User: The target is the ubiquitin-like protein NEDD8: MLIKVKTLTGKEIEIDIEPTDKVERIKERVEEKEGIPPQQQRLIYSGKQMNDEKTAADYKIQGGSVLHLVLWAVGLGLYQL

The starting nanobody, numbered sequentially along its chain, is: EVQLVESGGGLVQPGGSLRLSCAASGSISSILDMAWYRQAPGKGRELVAGIKLGDITDYADSVKGRFTISRDNAKNTLYLQMNSLRPEDTAVYYCAFLIDDLRRNLLRVYWGQGTLVTVSS

Backbone model:
């Protein structure tokens, strides 16, 4: 299923995932497109920070869902891409 | 829309204390992160302290042990307790909130207007 990952600057990328994919796998897909290591990524869906060990299905992610990407970066995660 | 208003700034002598507040109002969905930044004259804006989901806190090295960040979620209010103030703490202090506006599918940072802290004899 295709989902969107959106940054604070409004950049959107599309990622193809399965409901059984763990969040850590989704972060790997983001790395493939953006070059950002998974350990620097915070993925946010429905007001919650997603846990690496959970799956897309655990968060009820569907085709067309929008995830927000925020970087841990130097500081507190308020940096923009 | 969300508005942030800082208060509690003022003039204080070295070694003194101040408590800053930042109140959020408006259409508030999900607050993820909250932080205090400061900007001294002629300098860039720097992070002072932040608090993330799960009450995970972090501090700039220059304020560790002197400043304490805290929050009251029921009031959507962020605090900064500043102790043992030094002249180099003089700055305009800004709060910032990272908010996920679920209705608009919009994650963004909101900034306050700032409150001046002056530490001088």
């Amino acid at each position: 299923m295709l989902i969107k990952v959106k940054t604070l600057t409004g950049k959107e990328i599309e990622i193809d995932i399965e409901p059984t994919d763990k969040v850590e796998r989704i972060k790997e897909r983001v790395e493939e497109k953006e070059g950002i290591p998974p350990q620097q990524q915070r993925l946010i869906y429905s007001g919650k920070q997603m846990n690496d060990e959970k799956t897309a299905a655990d968060y009820k992610i569907q085709g067309g869902s929008v995830l927000h990407l925020v970087l841990w970066a130097v500081g507190l995660g308020l940096y923009q891409l | 829309e969300v508005q942030l208003v800082e208060s509690g700034g003022g003039l204080v002598q070295p070694g003194g204390s101040l408590r800053l507040s930042c109140a959020a109002s408006g259409s508030i969905s999900s607050i993820l992160d909250m932080a205090w930044y400061r900007q001294a004259p002629g300098k860039g804006r720097e992070l002072v302290a932040g608090i993330k989901l799960g009450d995970i806190t972090d501090y700039a090295d220059s304020v560790k042990g002197r400043f304490t960040i805290s929050r009251d979620n029921a009031k959507n209010t962020l605090y900064l307790q500043m102790n043992s103030l030094r002249p180099e703490d003089t700055a305009v202090y800004y709060c910032a909130f990272l908010i996920d506006d679920l209705r608009r599918n919009l994650l963004r940072v909101y900034w306050g207007q700032g409150t001046l802290v002056t530490v001088s004899s």

All structures and effects here are computed predictions, not binding measurements. What do the binder edits Lys52Trp, Asp101Ser and Leu102Arg do?

Expert: The variant ranks lower than the start. Originally, Lys52 in CDR2 rests against target Trp72 and Leu76, while in CDR3 Leu102 meets target Ser46 and Asp101 has no steady partner. The variant cannot be placed reliably, so contacts do not explain the drop.

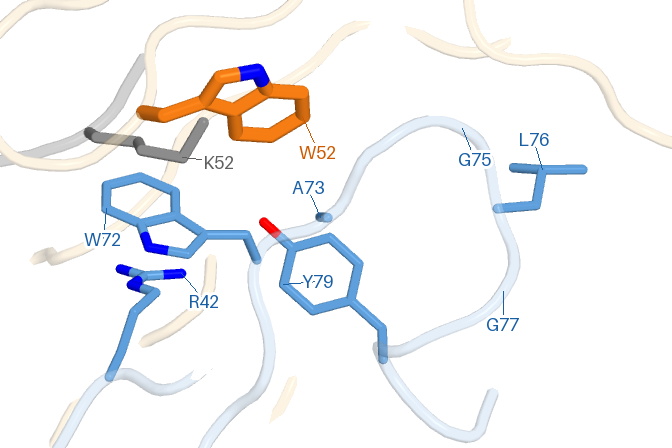
Lys52Trp near target Trp72 and Leu76, with the old side chain gray, the new one orange and target residues blue. Only one of the repeated predictions is pictured each time, with dashes for its possible hydrogen bonds; some don't hold up in repeat predictions, and the text doesn't count them.

User: What about Ala35Ile, Lys52Gln and Leu106Gln?

Expert: This ranks about the same, so the start remains the running best. The binder shifts, and position 35 in CDR1 trades target Leu76 for Tyr79. Gln52 keeps target Trp72 but exchanges Leu76 for Arg42, while position 106 still grazes target His68. Gains and losses may cancel.

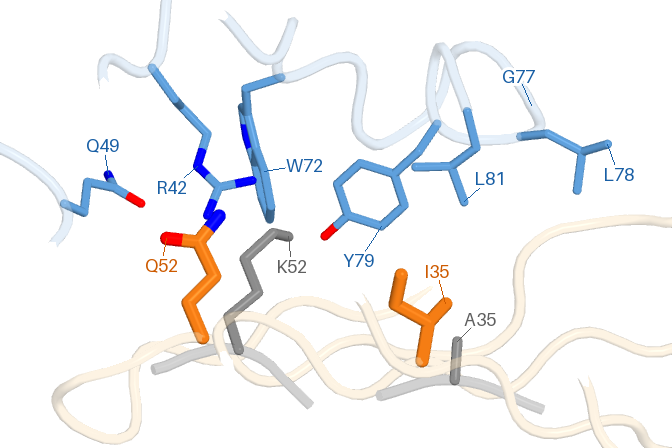
Lys52Gln and Ala35Ile with target Arg42, Trp72 and Tyr79.

User: And Leu32Phe, Lys52Trp and Leu53Ser?

Expert: This is expected to be a stronger binder and becomes the running best. In a shifted pose, Phe32 in CDR1 keeps leucine's contacts with target Ile44 and Gly47 and also reaches Lys48 and Gln49. Ser53 hydrogen bonds to target Gln49, which leucine only brushed, and Trp52 lies against target Trp72 but loses Leu76. Broader aromatic coverage and the new hydrogen bond plausibly help, though no edit is isolated.

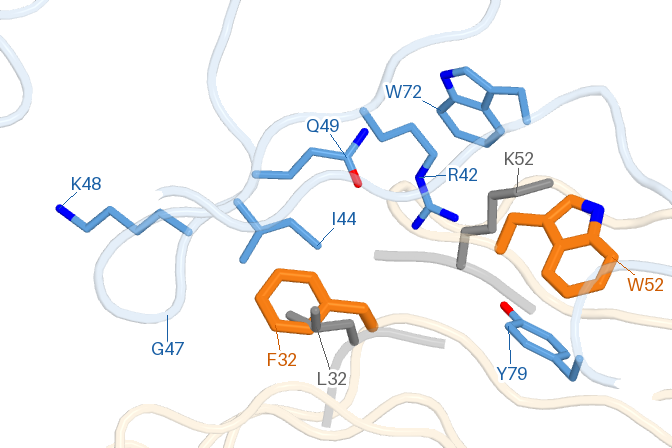
Leu32Phe and Lys52Trp with target Ile44, Gln49 and Trp72.

User: From there, what about Leu98Asp, Asp100Ser and Val109Ile?

Expert: It ranks far lower, with no dependable binding arrangement. In the running best, Leu98 nestles against target Leu8 and Val70, Asp100 hydrogen bonds to the target's Gly47 backbone, and Val109 meets target Tyr79. Burying aspartate's charge against the Leu8 and Val70 patch is a likely cost.

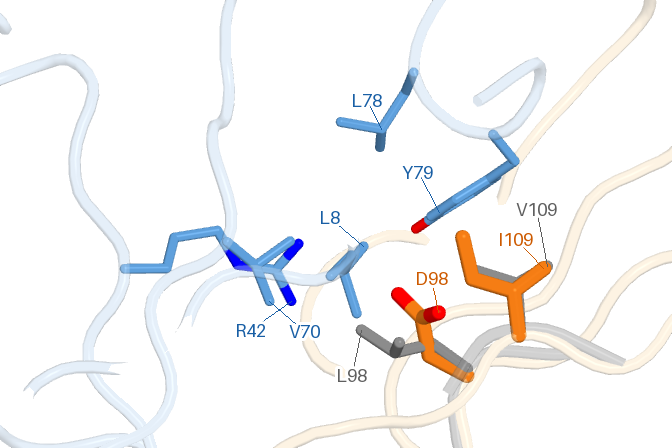
Leu98Asp and Val109Ile, overlaid on the earlier pose, with target Leu8, Val70 and Tyr79.

User: How do Asp33Ile, Leu106Val and Leu107Tyr fare?

Expert: A much weaker binder is expected, and its placement is uncertain. Isoleucine cannot reproduce Asp33's salt bridge to target Arg42 or its hydrogen bond to Tyr79. Tyrosine may also crowd Leu107's place among target Leu8, Ile44 and His68. Leu106 has little contact to lose.

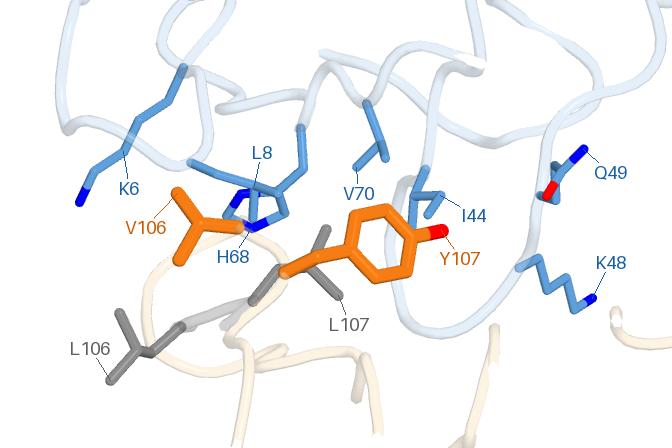
Leu107Tyr and Leu106Val, overlaid on the earlier pose, with target Leu8, Ile44 and His68.

User: What about Phe32Leu, Asp100Ser and Asn105Arg?

Expert: This variant ranks far lower and has no reliable pose. It removes the ring spanning target Ile44 and Gln49, shortens the side chain bonded to target Gly47, and puts a long cation where Asn105 skims target Val66 and His68. Any of these could contribute.

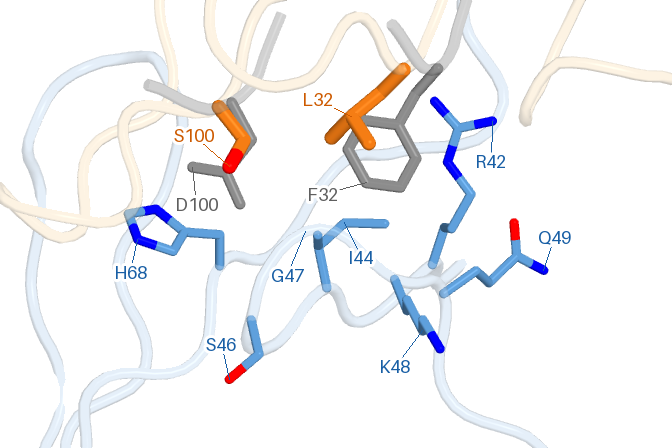
Phe32Leu and Asp100Ser with target Ile44, Gly47 and Gln49.

User: And Ser30Gly, Asp33Phe and Asn105Leu?

Expert: The ranking is far lower, with the complex unresolved. Ser30 only brushes target Gly47, and Asn105 is also lightly engaged. That makes the loss of Asp33's charge pairing with target Arg42 the leading suspect.

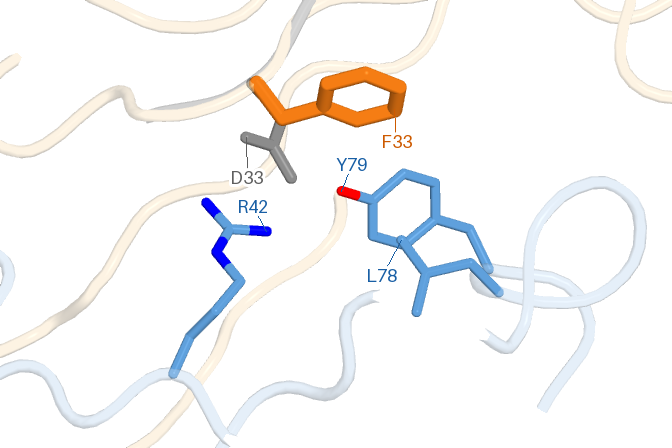
Asp33Phe, overlaid on the earlier pose, with target Arg42 and Tyr79.

User: What happens with Leu98Pro, Asn105Asp and Leu107Ile?

Expert: It is expected to be a much weaker binder, and its contacts cannot be trusted. Both original leucines cover the hydrophobic surface around target Leu8. Proline removes a backbone hydrogen bond donor and isoleucine branches closer to the backbone, so either could spoil that fit.

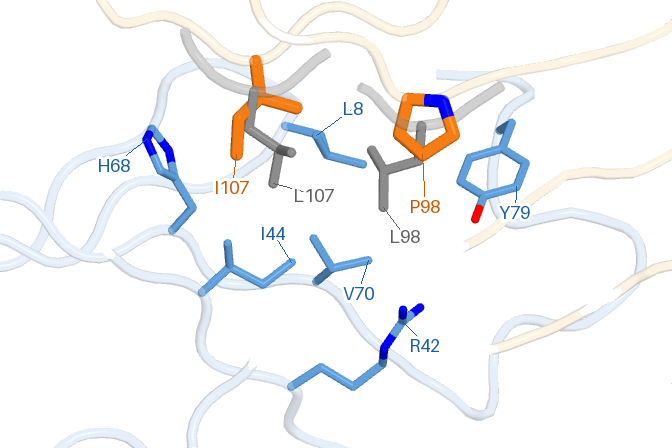
Leu107Ile and Leu98Pro, overlaid on the earlier pose, with target Leu8, Ile44 and Val70.

User: How about Leu98Phe, Leu102Val and Asn105Lys?

Expert: These rank far lower, without a convincing pose. Phenylalanine is hydrophobic but may be too bulky for Leu98's space against target Leu8 and Val70. The shorter valine near target Ser46 or the new charge near His68 could also matter.

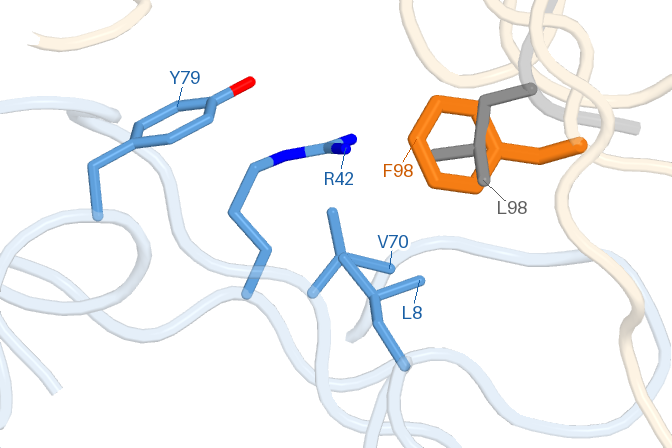
Leu98Phe with target Leu8 and Val70.

User: And Asp100Tyr, Leu106Gln and Leu107Ser?

Expert: The prediction is a much weaker binder with no settled position. Small, polar serine probably cannot replace Leu107 against target Leu8 and Ile44, and tyrosine adds bulk where Asp100 bonds to the target backbone.

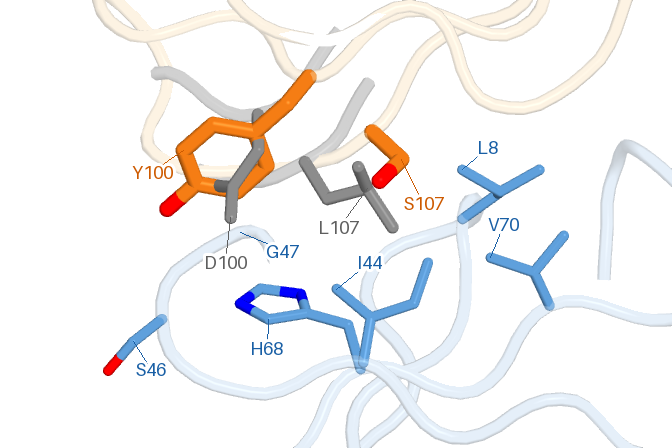
Leu107Ser and Asp100Tyr with target Leu8, Ile44 and Gly47.

User: What do Asp100Pro, Leu102Lys and Asn105Lys give?

Expert: The variant ranks far lower, and its geometry is uncertain. Proline cannot make Asp100's hydrogen bond to target Gly47 and may distort CDR3. The lysines add charge where neutral residues meet target Ser46 and His68.

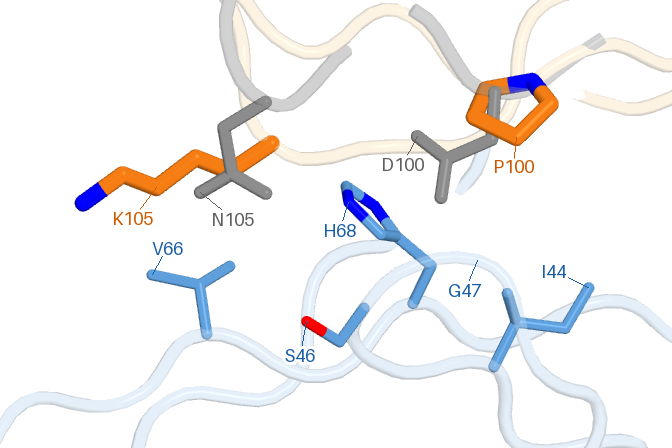
Asn105Lys and Asp100Pro, overlaid on the earlier pose, with target Gly47, Val66 and His68.

User: What about Ser30Ile, Tyr59Trp and Leu106Asp?

Expert: This ranks higher, and all three edits enter the running best. Ile30 in CDR1 sits against target Gly47, which serine only grazed, and framework Trp111 gains contact with target Leu78. The added nonpolar contact may explain the gain. Position 59 in CDR2 has no steady partner before or after, and Asp106 loses leucine's faint touch on target His68.

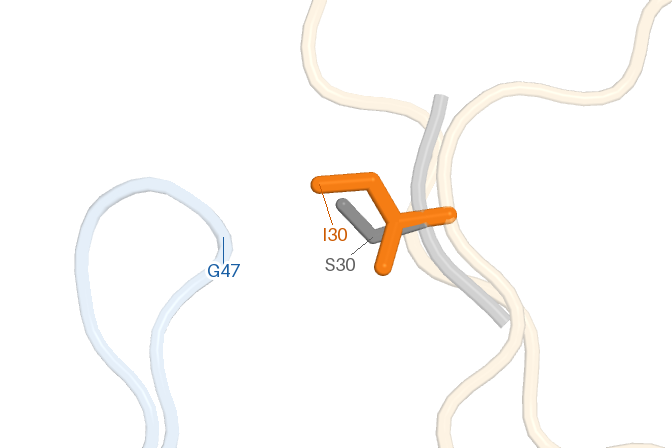
Ser30Ile beside target Gly47.

User: On that design, how do Asp101Ser, Leu102Arg and Val109Leu do?

Expert: A weaker binder is expected. Arg102 loses leucine's light contact with target Ser46 and Gly47, and binder Trp111 leaves target Leu78. Leu109 meets target Tyr79 as valine did. Position 101 stays without a steady target contact, so any effect there is probably indirect.

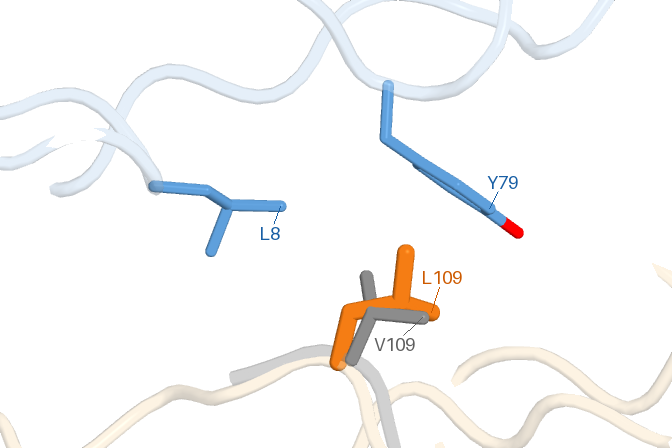
Val109Leu with target Leu8 and Tyr79.

User: And Phe32Tyr, Asp106Asn and Arg108Val?

Expert: It ranks far lower. Tyr32 keeps target Ile44 and Gly47 and hydrogen bonds to the latter's backbone, but loses Lys48. Asn106 gains target Lys6, while Val108 loses arginine's slight contact with target Leu8. Elsewhere, binder Ser53 gains a hydrogen bond to target Arg42 and binder Asn105 loses one to target His68. These mixed changes do not readily explain so large a drop.

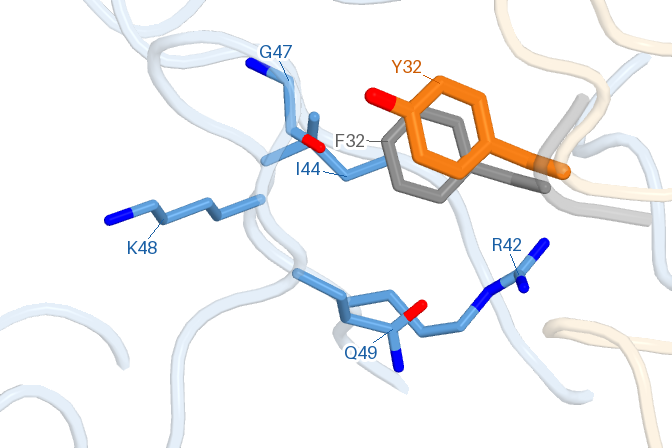
Phe32Tyr with target Ile44, Gly47 and Lys48.

User: What about Asp33Glu, Leu102Tyr and Leu107Phe?

Expert: This is expected to be a much weaker binder, with no trustworthy pose. Every edit enlarges a side chain. Glutamate keeps the charge but may be too long for the pairing with target Arg42, while the rings may crowd target Ser46, Leu8 or His68.

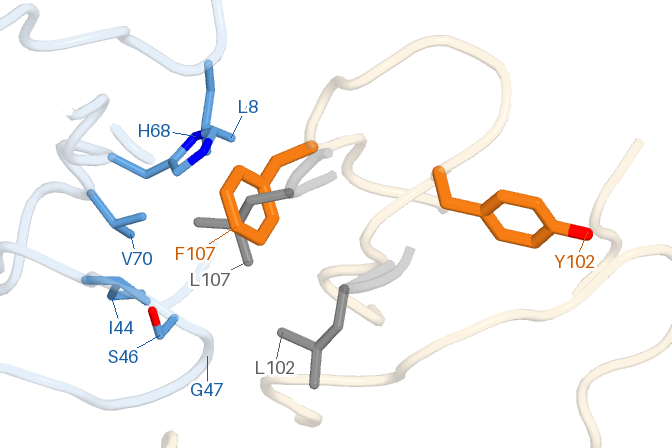
Leu107Phe and Leu102Tyr with target Leu8, Ser46 and His68.

User: And Asp100Gly, Leu102Arg and Val109Leu?

Expert: The variant ranks higher and becomes the running best. Gly100 gives up aspartate's by now marginal contacts with target Ile44 and Gly47. Arg102 settles against target Ser46, Leu109 reaches target Leu8 as well as Tyr79, and binder Asn105 gains target Tyr45 and Ser46, hydrogen bonding to the latter's backbone.

Leu102Arg and Val109Leu rank lower when paired with Asp101Ser, so the difference lies in gaining Gly100, keeping Asp101, or both. Glycine's flexibility may let CDR3 fit more closely.

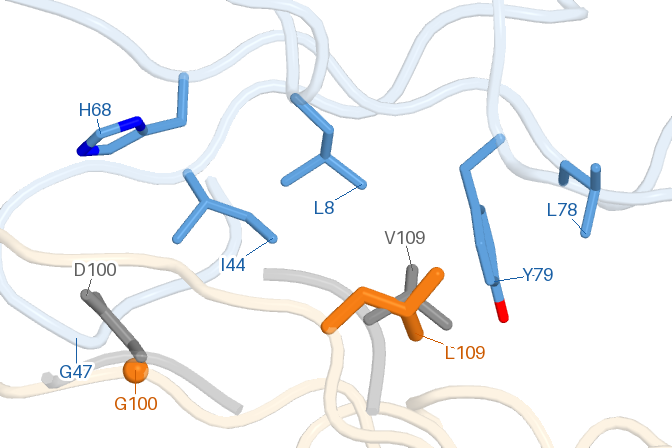
Val109Leu and Asp100Gly with target Leu8, Gly47 and Tyr79.

User: Which design is best overall, and what does NEDD8 want from a binder?

Expert: The best carries Ser30Ile, Leu32Phe, Lys52Trp, Leu53Ser, Tyr59Trp, Asp100Gly, Leu102Arg, Leu106Asp and Val109Leu. It ranks far higher than the start and has a confidently predicted interface.

Its sequence is: EVQLVESGGGLVQPGGSLRLSCAASGSISIIFDMAWYRQAPGKGRELVAGIWSGDITDWADSVKGRFTISRDNAKNTLYLQMNSLRPEDTAVYYCAFLIGDRRRNDLRLYWGQGTLVTVSS

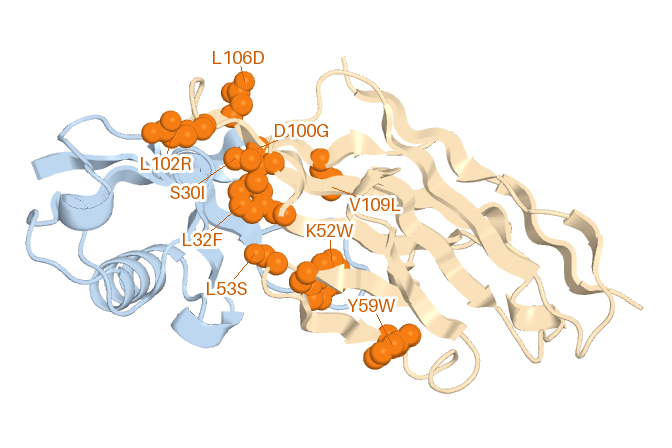
The whole final complex, with the target pale blue, the binder pale orange and side chains that differ from the start as orange spheres.

Because the edits come in groups, preferences at single positions are inferences. The predictions favor leucines at binder positions 98, 107 and 109, covering the target's hydrophobic patch of Leu8, Ile44 and Val70. Beside them, they favor nonpolar Ile30 and Phe32 over the target's Gly47 loop, and aromatic Trp52 against target Trp72, Ala73 and Tyr79.

The favored polar contacts are a short acid, Asp33, paired with target Arg42, a small Ser53 bonded to target Gln49, and a neutral Asn105 bonded to target His68 and nearby backbone. In CDR3, the predictions favor Gly100 with Asp101 retained and Arg102 against target Ser46.

They argue against replacing binder Asp33, Leu98, Asn105 or Leu107, or changing Phe32 once it is in place. Every variant that does so ranks far lower, even when the substitute is chemically similar.